Designing a minibinder against the copper chaperone CopZ

The target was the copper chaperone CopZ from an unclassified Micromonospora, a member of a protein family that ferries copper ions inside bacterial cells. The sequence used may be a single domain of it.

Target sequence: MELSYQVRGMNCDHCVQAVTKTVSALPTVGSVRVDLPTGTISVTSAAAVPLDDLRAAVDDAGFELIGAAT

The structures here were modelled, and every verdict on binding came from a computed judgement of a predicted interface, not from an experiment.

The site combined two target helices with nearby loops and the strand residue Glu64. Asp59, Asp60 and Glu64 made much of it acidic, Lys21 added a positive charge, and Gly62 and Phe63 offered a surface to pack against. Gly9, Asn11 and Cys12 lay in loops, close to His14 and Cys15.

The binder was an 80-residue minibinder, and it was the first current lead.

Starting binder sequence: NPLPIDPKLLAKVRAIVAKLKKAAAKKVKKMSPSEHEKWRAIRRSFDNLGMEVAKEFGEQYVDAVYDGFEEMRLLRKAKQ

In silico complex, binder last:
Amino acid sequence: MELSYQVRGMNCDHCVQAVTKTVSALPTVGSVRVDLPTGTISVTSAAAVPLDDLRAAVDDAGFELIGAAT
Amino acid sequence: NPLPIDPKLLAKVRAIVAKLKKAAAKKVKKMSPSEHEKWRAIRRSFDNLGMEVAKEFGEQYVDAVYDGFEEMRLLRKAKQ
Repeated sequence: MELSYQVRGMNCDHCVQAVTKTVSALPTVGSVRVDLPTGTISVTSAAAVPLDDLRAAVDDAGFELIGAAT
Repeated sequence: NPLPIDPKLLAKVRAIVAKLKKAAAKKVKKMSPSEHEKWRAIRRSFDNLGMEVAKEFGEQYVDAVYDGFEEMRLLRKAKQ
């Protein structure tokens, strides 16, 4: 399944690398795509990612999970 | 091929990063785990420095800035 989320604070290529790394490390996550101009991440996973786990991974990278973007 | 690293320029960049690391570590030590906006402000400080380092010294020196942020992230996790 693929779900998209709004993330605040990403403004550089290293930001993309940072959030991709922390989110890709979550269980069930296969891939992460980041659209920097819109601040959106798209997470492809085998099963639903618990929202609290996603929020913690985004916070760990130094950014803020706003919510679902769909 | 990647651009070469000049040891004198790297040392200058590391010295600038060390100043930001010292200030950031003081803030990380004082903040509670729930003060997420303060943590995000620290991230922004390193992003700003990374952009300035890229402009003044070159893209090849930016990794030194983000190595500094990684140290702050590990410091924060150790508090939790």

Its second and third helices faced the target. On helix 2, His36 hydrogen-bonded to Asp59, Trp39 packed on Asp59 and Gly62 and hydrogen-bonded to the backbone of Asp59, Arg40 paired with Glu64, and Arg43 packed on Gly62 and Phe63 while hydrogen-bonding to the backbone of Ala61. On helix 3, Val62 and Tyr66 packed on His14, Arg73 paired with Asp60, and Arg76 with Asp59.

The first candidate carried three helix 3 mutations: phenylalanine 69 to tyrosine, arginine 76 to leucine and lysine 77 to methionine. Predicted binding was greatly reduced, and the current lead stayed. The model no longer placed the binder reliably, so the new contacts could not be read. Before, Arg76 had paired with Asp59, while Phe69 and Lys77 had only grazed Ala61 and Asp60. Losing two positive charges beside acidic residues probably hurt, though the three effects could not be separated.

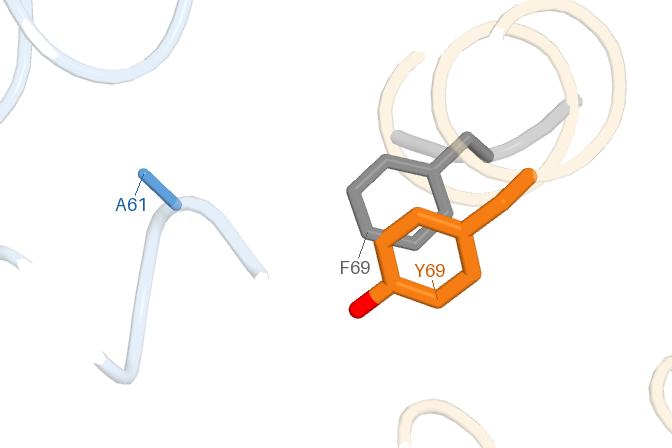
Close-up of phenylalanine 69 to tyrosine, with the old side chain in gray, the new one in orange and the target's Ala61 in blue. Throughout, dashed lines are the polar contacts of just the one model drawn; only those that persist from model to model count as bonds in the text.

The next candidate had a single mutation on helix 2, arginine 43 to lysine. The modelled interface deteriorated, and the lead was kept. Lys43 still packed on the target's Gly62 and Phe63, but the hydrogen bond to the backbone of Ala61 was gone. That loss may account for the drop, since charge and packing were both retained.

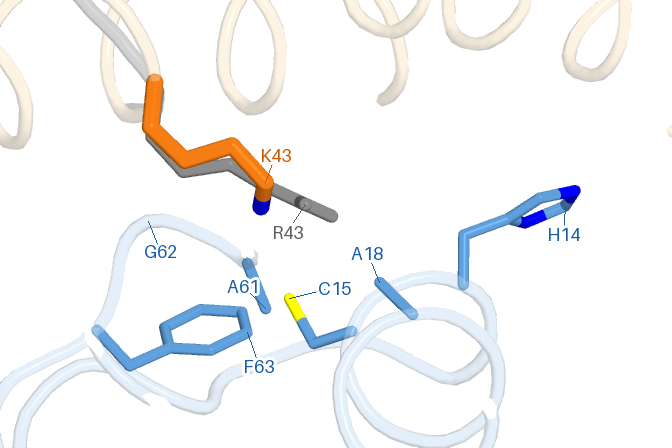
Close-up of arginine 43 to lysine, with the target's Ala61, Gly62 and Phe63 among the residues drawn.

Then came histidine 36 to arginine, tryptophan 39 to arginine and tyrosine 66 to asparagine together. Predicted binding fell sharply, so this candidate was dropped. His36 and Trp39 had both engaged Asp59, and Tyr66 had packed on His14; afterwards no dependable arrangement remained to compare. Giving up two aromatic surfaces at once was a likely cost, and extra positive charge near Asp59 did not make up for it.

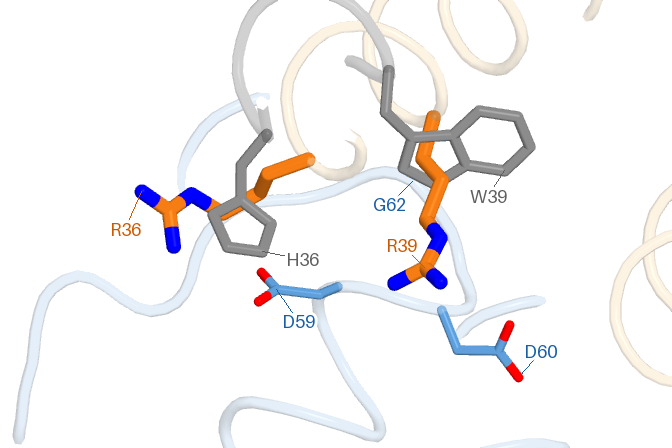
Close-up of tryptophan 39 to arginine and histidine 36 to arginine, near the target's Asp59, Asp60 and Gly62.

Another candidate combined arginine 43 to methionine, aspartate 47 to valine and arginine 76 to lysine. The result was a much poorer modelled interface, and the lead did not change. The binder shifted on the target. Met43 now packed on Asp60, Val47 on His14 and Cys15, and Lys76 paired with Asp60 instead of Asp59. Arg40 and Arg44 gained contacts with Gly62, and Met51 with Cys12, but Trp39 lost its hydrogen bond to the backbone of Asp59 and its packing on Gly62. The new contacts apparently did not repay what the shift gave up.

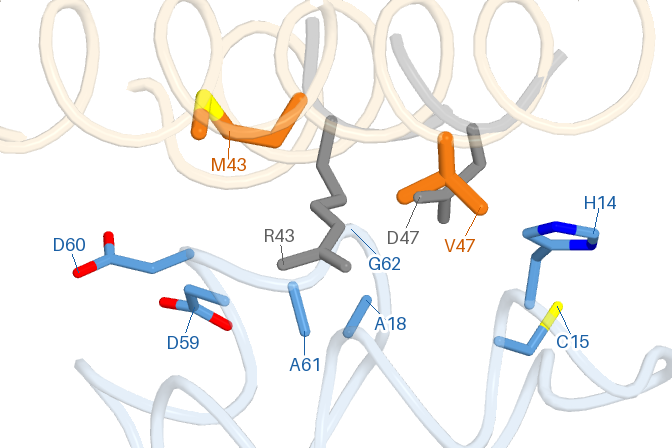
Close-up of arginine 43 to methionine and aspartate 47 to valine, the old binder laid onto the new pose, with the target's His14, Cys15 and Asp60 among the residues drawn.

At the same three positions, the following candidate tried arginine 43 to histidine, aspartate 47 to leucine and arginine 76 to phenylalanine. Predicted binding was again far lower, and the lead stood. No trustworthy placement emerged. Arg76 had paired with Asp59, which an uncharged phenylalanine cannot do; that may have contributed, but the other two mutations could have done so as well.

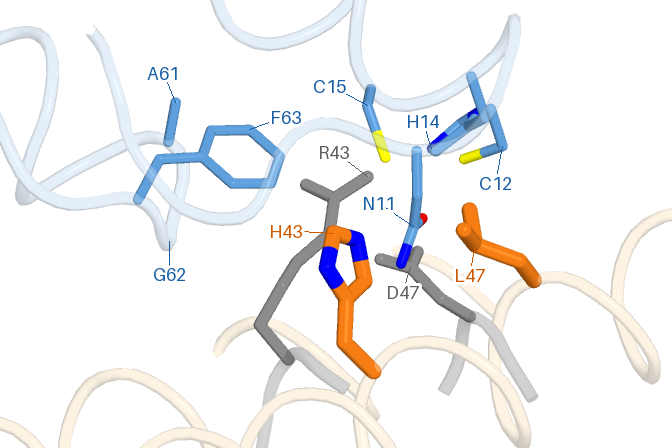
Close-up of arginine 43 to histidine and aspartate 47 to leucine, with the target's Cys12, Gly62 and Phe63 among the residues drawn.

Arginine 40 to lysine, aspartate 47 to asparagine and aspartate 63 to arginine made up the next candidate. It fared far worse in prediction and was not carried forward. In the lead, Arg40 packed on Phe63 and Glu64 and paired with Glu64, while Asp47 and Asp63 had only light contact with the target. With no clear placement for the variant, the cause stayed open; the reversed charge at 63, near His14, was one possibility.

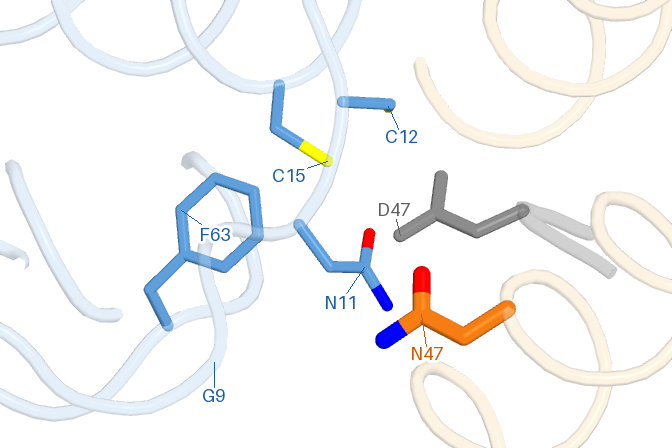
Close-up of aspartate 47 to asparagine, with the target's Gly9, Asn11, Cys12, Cys15 and Phe63.

Two mutations on helix 1, leucine 10 to glutamate and alanine 11 to lysine, were joined by phenylalanine 69 to tryptophan on helix 3. Predicted binding improved, and this candidate became the current lead. Positions 10 and 11 did not touch the target before or after. Phe69 had only brushed Ala61, whereas Trp69 packed on Gly62, as Trp39 gave up its own packing there. The larger aromatic surface plausibly helped, but the helix 1 mutations may share the credit.

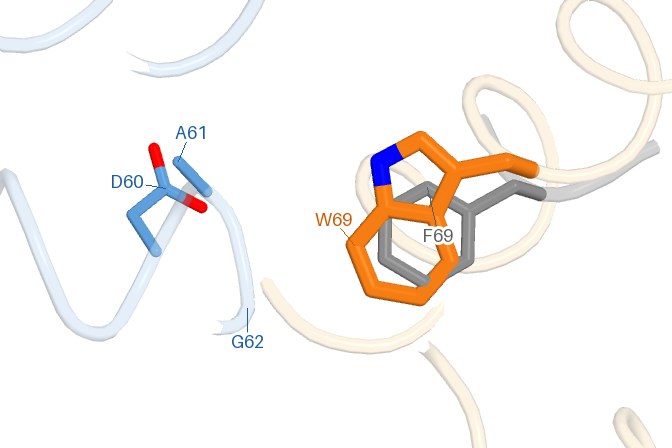
Close-up of phenylalanine 69 to tryptophan, with the target's Asp60, Ala61 and Gly62.

On this new lead, a candidate introduced arginine 40 to isoleucine, arginine 43 to valine and arginine 73 to histidine. The modelled interface deteriorated severely, and the lead remained. Arg40 had been pairing with Asp59 and packing on Phe63 and Glu64, Arg43 had bonded to the backbone of Ala61, and Arg73 had paired with Asp60. Removing so much positive charge from an acidic site probably explains at least part of the failure to find a stable placement.

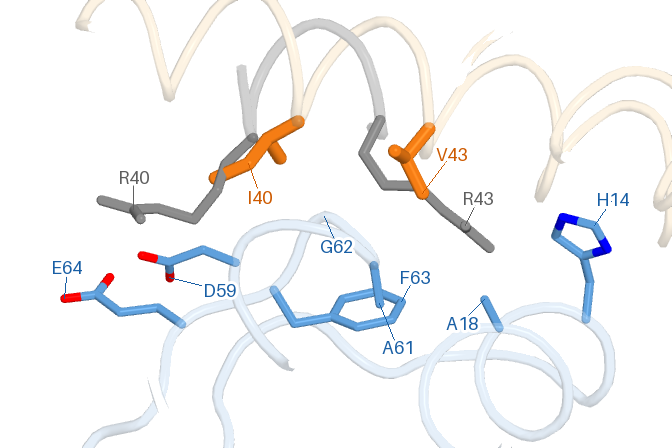
Close-up of arginine 43 to valine and arginine 40 to isoleucine, with the target's Asp59, Gly62, Phe63 and Glu64 among the residues drawn.

Tryptophan 39 to arginine returned, now with valine 62 to alanine and arginine 76 to lysine. Predicted binding dropped heavily, and the lead was retained. Trp39 had packed on Asp59 and bonded to its backbone, Val62 had lightly touched His14, and Arg76 had paired with Asp59. Lysine kept the charge at 76, so lost aromatic surface at 39 is a reasonable suspect, though not an isolated one.

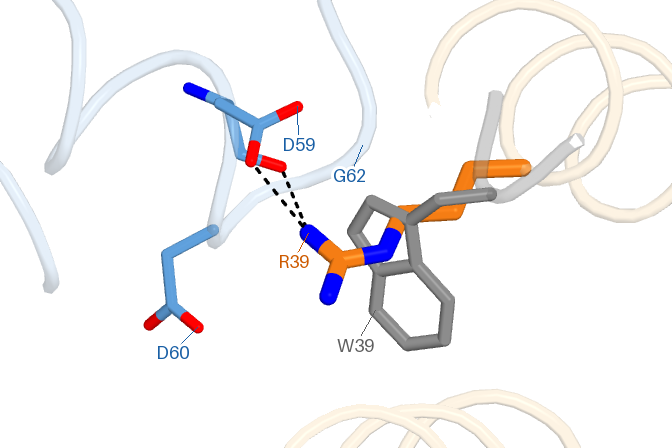
Close-up of tryptophan 39 to arginine, with the target's Asp59, Asp60 and Gly62.

The candidate after that held arginine 43 to threonine, aspartate 63 to histidine and tryptophan 69 to histidine. Predicted binding was reduced, and the lead held. Thr43 still packed on Gly62 and Phe63 but lost the hydrogen bond to the backbone of Ala61. His63 no longer bonded to the target's His14, though the binder's Glu59 now did. His69 merely skimmed Ala61, and Trp39 turned from Asp59 to Gly62 and the backbone of Asp60. The smaller ring at 69 probably covered less of the target, one loss among several.

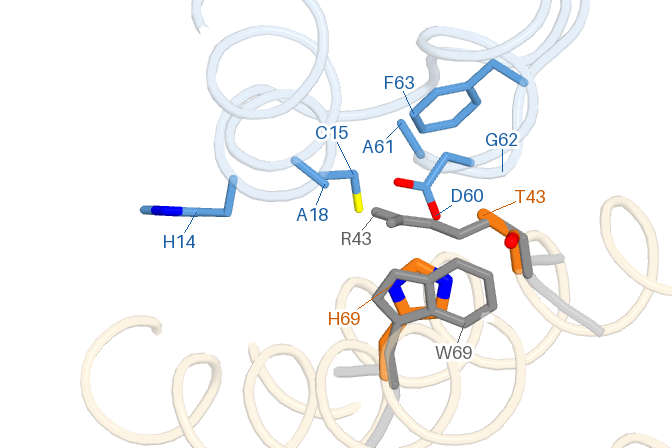
Close-up of arginine 43 to threonine and tryptophan 69 to histidine, with the target's His14, Ala61, Gly62 and Phe63 among the residues drawn.

Arginine 73 to tyrosine was tested alone. The modelled interface became worse, and the mutation was not kept. Tyr73 still packed on Asp60 but could not form the salt bridge. Trp69 gained packing on Ala61 and Arg76 a salt bridge with Asp60, yet these did not compensate. The missing charge at 73 is the likeliest reason, even though Arg73 had sat near the like-charged Lys21.

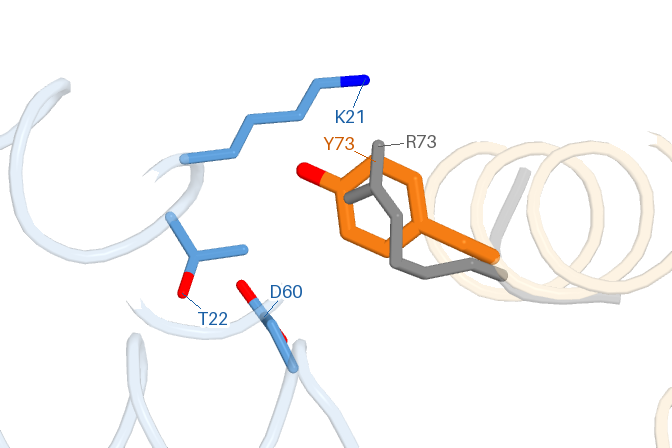
Close-up of arginine 73 to tyrosine, with the target's Lys21, Thr22 and Asp60.

Aspartate 47 to glutamate was also a single mutation. Predicted binding improved, and the lead passed to this candidate. Asp47 had touched the loop around Cys12 only lightly; Glu47 packed on Cys12. Arg40 gained packing on Gly62, while Arg43 lost its hydrogen bond to the backbone of Ala61. The longer side chain, with its negative charge preserved, probably reached the loop better.

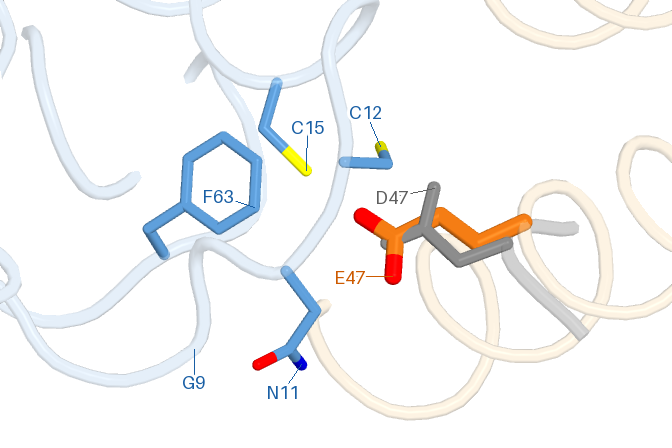
Close-up of aspartate 47 to glutamate, with the target's Gly9, Asn11, Cys12, Cys15 and Phe63.

Tryptophan 39 to serine, again alone, tested a much smaller side chain. Predicted binding collapsed, and the lead was unchanged. Trp39 had packed on Asp59 and bonded to its backbone; with serine, the model gave no settled placement. Serine is polar but small, so the loss of broad aromatic surface is the probable cause.

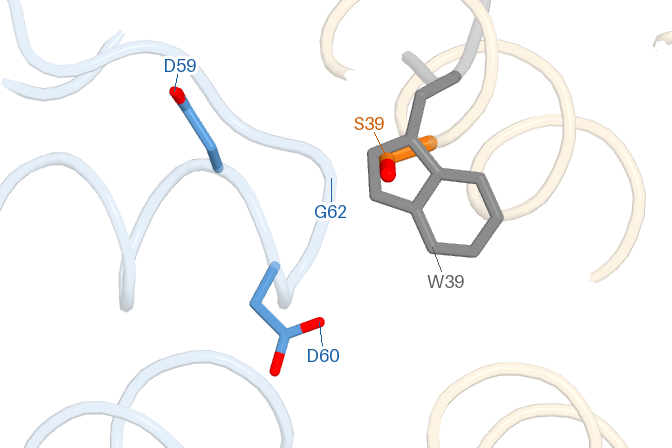
Close-up of tryptophan 39 to serine, with the target's Asp59, Asp60 and Gly62.

The next three mutations lay away from the target: proline 2 to asparagine, lysine 29 to glutamate and methionine 72 to isoleucine. The modelled interface improved, and this candidate became the current lead. None of the three positions contacted the target before or after. His36 lost packing on Asp59, and Arg40 lost packing on Gly62, so the contacts do not explain the gain.

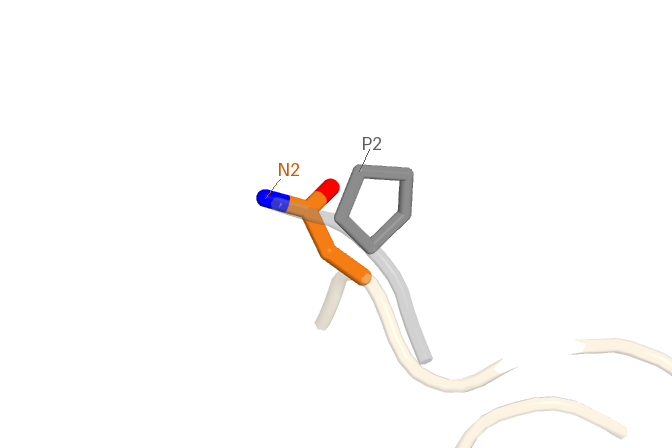
Close-up of proline 2 to asparagine, where no target residue is close enough to be drawn.

Histidine 36 to phenylalanine, arginine 40 to leucine and arginine 43 to asparagine were then combined on helix 2. Predicted binding was far weaker, and the lead stayed in place. His36 had hydrogen-bonded to Asp59, while Arg40 and Arg43 had packed around Gly62, Phe63 and Glu64. Two positive charges vanished from an acidic site, a probable but unseparated cause of the lost placement.

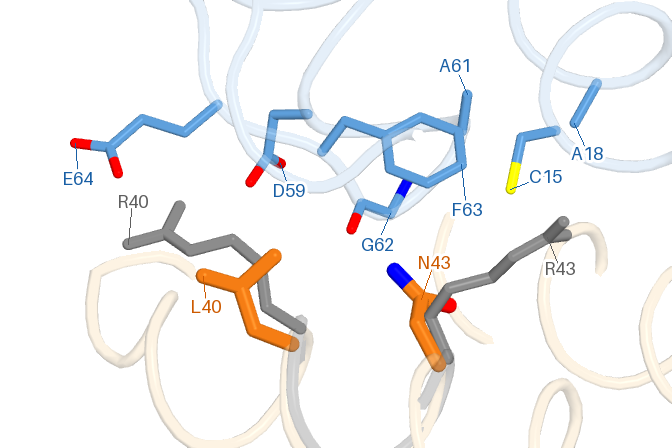
Close-up of arginine 43 to asparagine and arginine 40 to leucine, the variant laid onto the earlier design's pose, with the target's Asp59, Gly62, Phe63 and Glu64 among the residues drawn.

Tyrosine 66 to alanine, glutamate 70 to tyrosine and arginine 73 to alanine formed another helix 3 candidate. The modelled interface was far poorer, and the lead was not replaced. Ala66 lost the packing on His14. Tyr70 packed on Ala18 and Lys21 but gave up the salt bridge with Lys21, and Ala73 kept only a slight touch on Asp60. Trp39 regained packing on Gly62, while Asp63 lost its bond to His14. Losing two salt bridges and an aromatic contact together fits the large drop.

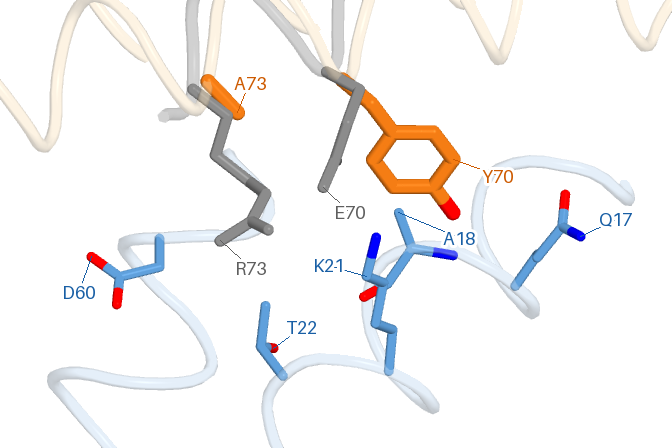
Close-up of arginine 73 to alanine and glutamate 70 to tyrosine, with the target's Ala18, Lys21 and Asp60 among the residues drawn.

That was the last candidate. The overall best was therefore the lead that had gained asparagine 2, glutamate 29 and isoleucine 72, on top of glutamate 10, lysine 11, glutamate 47 and tryptophan 69. Its predicted binding was far better than that of the starting design.

Final binder sequence: NNLPIDPKLEKKVRAIVAKLKKAAAKKVEKMSPSEHEKWRAIRRSFENLGMEVAKEFGEQYVDAVYDGWEEIRLLRKAKQ

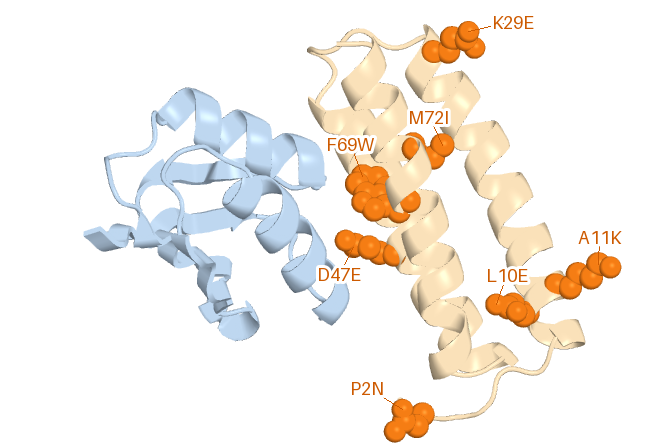
The whole final complex, target in pale blue and binder in pale orange, with the side chains that differ from the start shown as orange spheres.

What, then, did this target want from a binder? The predictions most clearly favored a broad aromatic side chain at 39, against Asp59: serine alone was enough to ruin the modelled interface. They also favored arginine at 73, where tyrosine alone cost the pairing with Asp60, and glutamate at 47, which met Cys12. At 43, arginine outdid lysine, but its hydrogen bond to Ala61 was not essential, because the lead later improved without it.

Other lessons rest on combined mutations and are less certain. Tryptophan looked best at 69, against Ala61 and Gly62. Keeping arginine at 40 and 76, histidine at 36, aspartate at 63, tyrosine at 66 and glutamate at 70, opposite Lys21, was consistent with every result. The predictions advise against stripping positive charge from the side facing Asp59, Asp60 and Glu64, or trading large aromatics there for small or charged groups. Charge alone was not sufficient, as the lysine and arginine substitutions showed. Mutations away from the interface also deserve testing, even when the contacts cannot say why they help.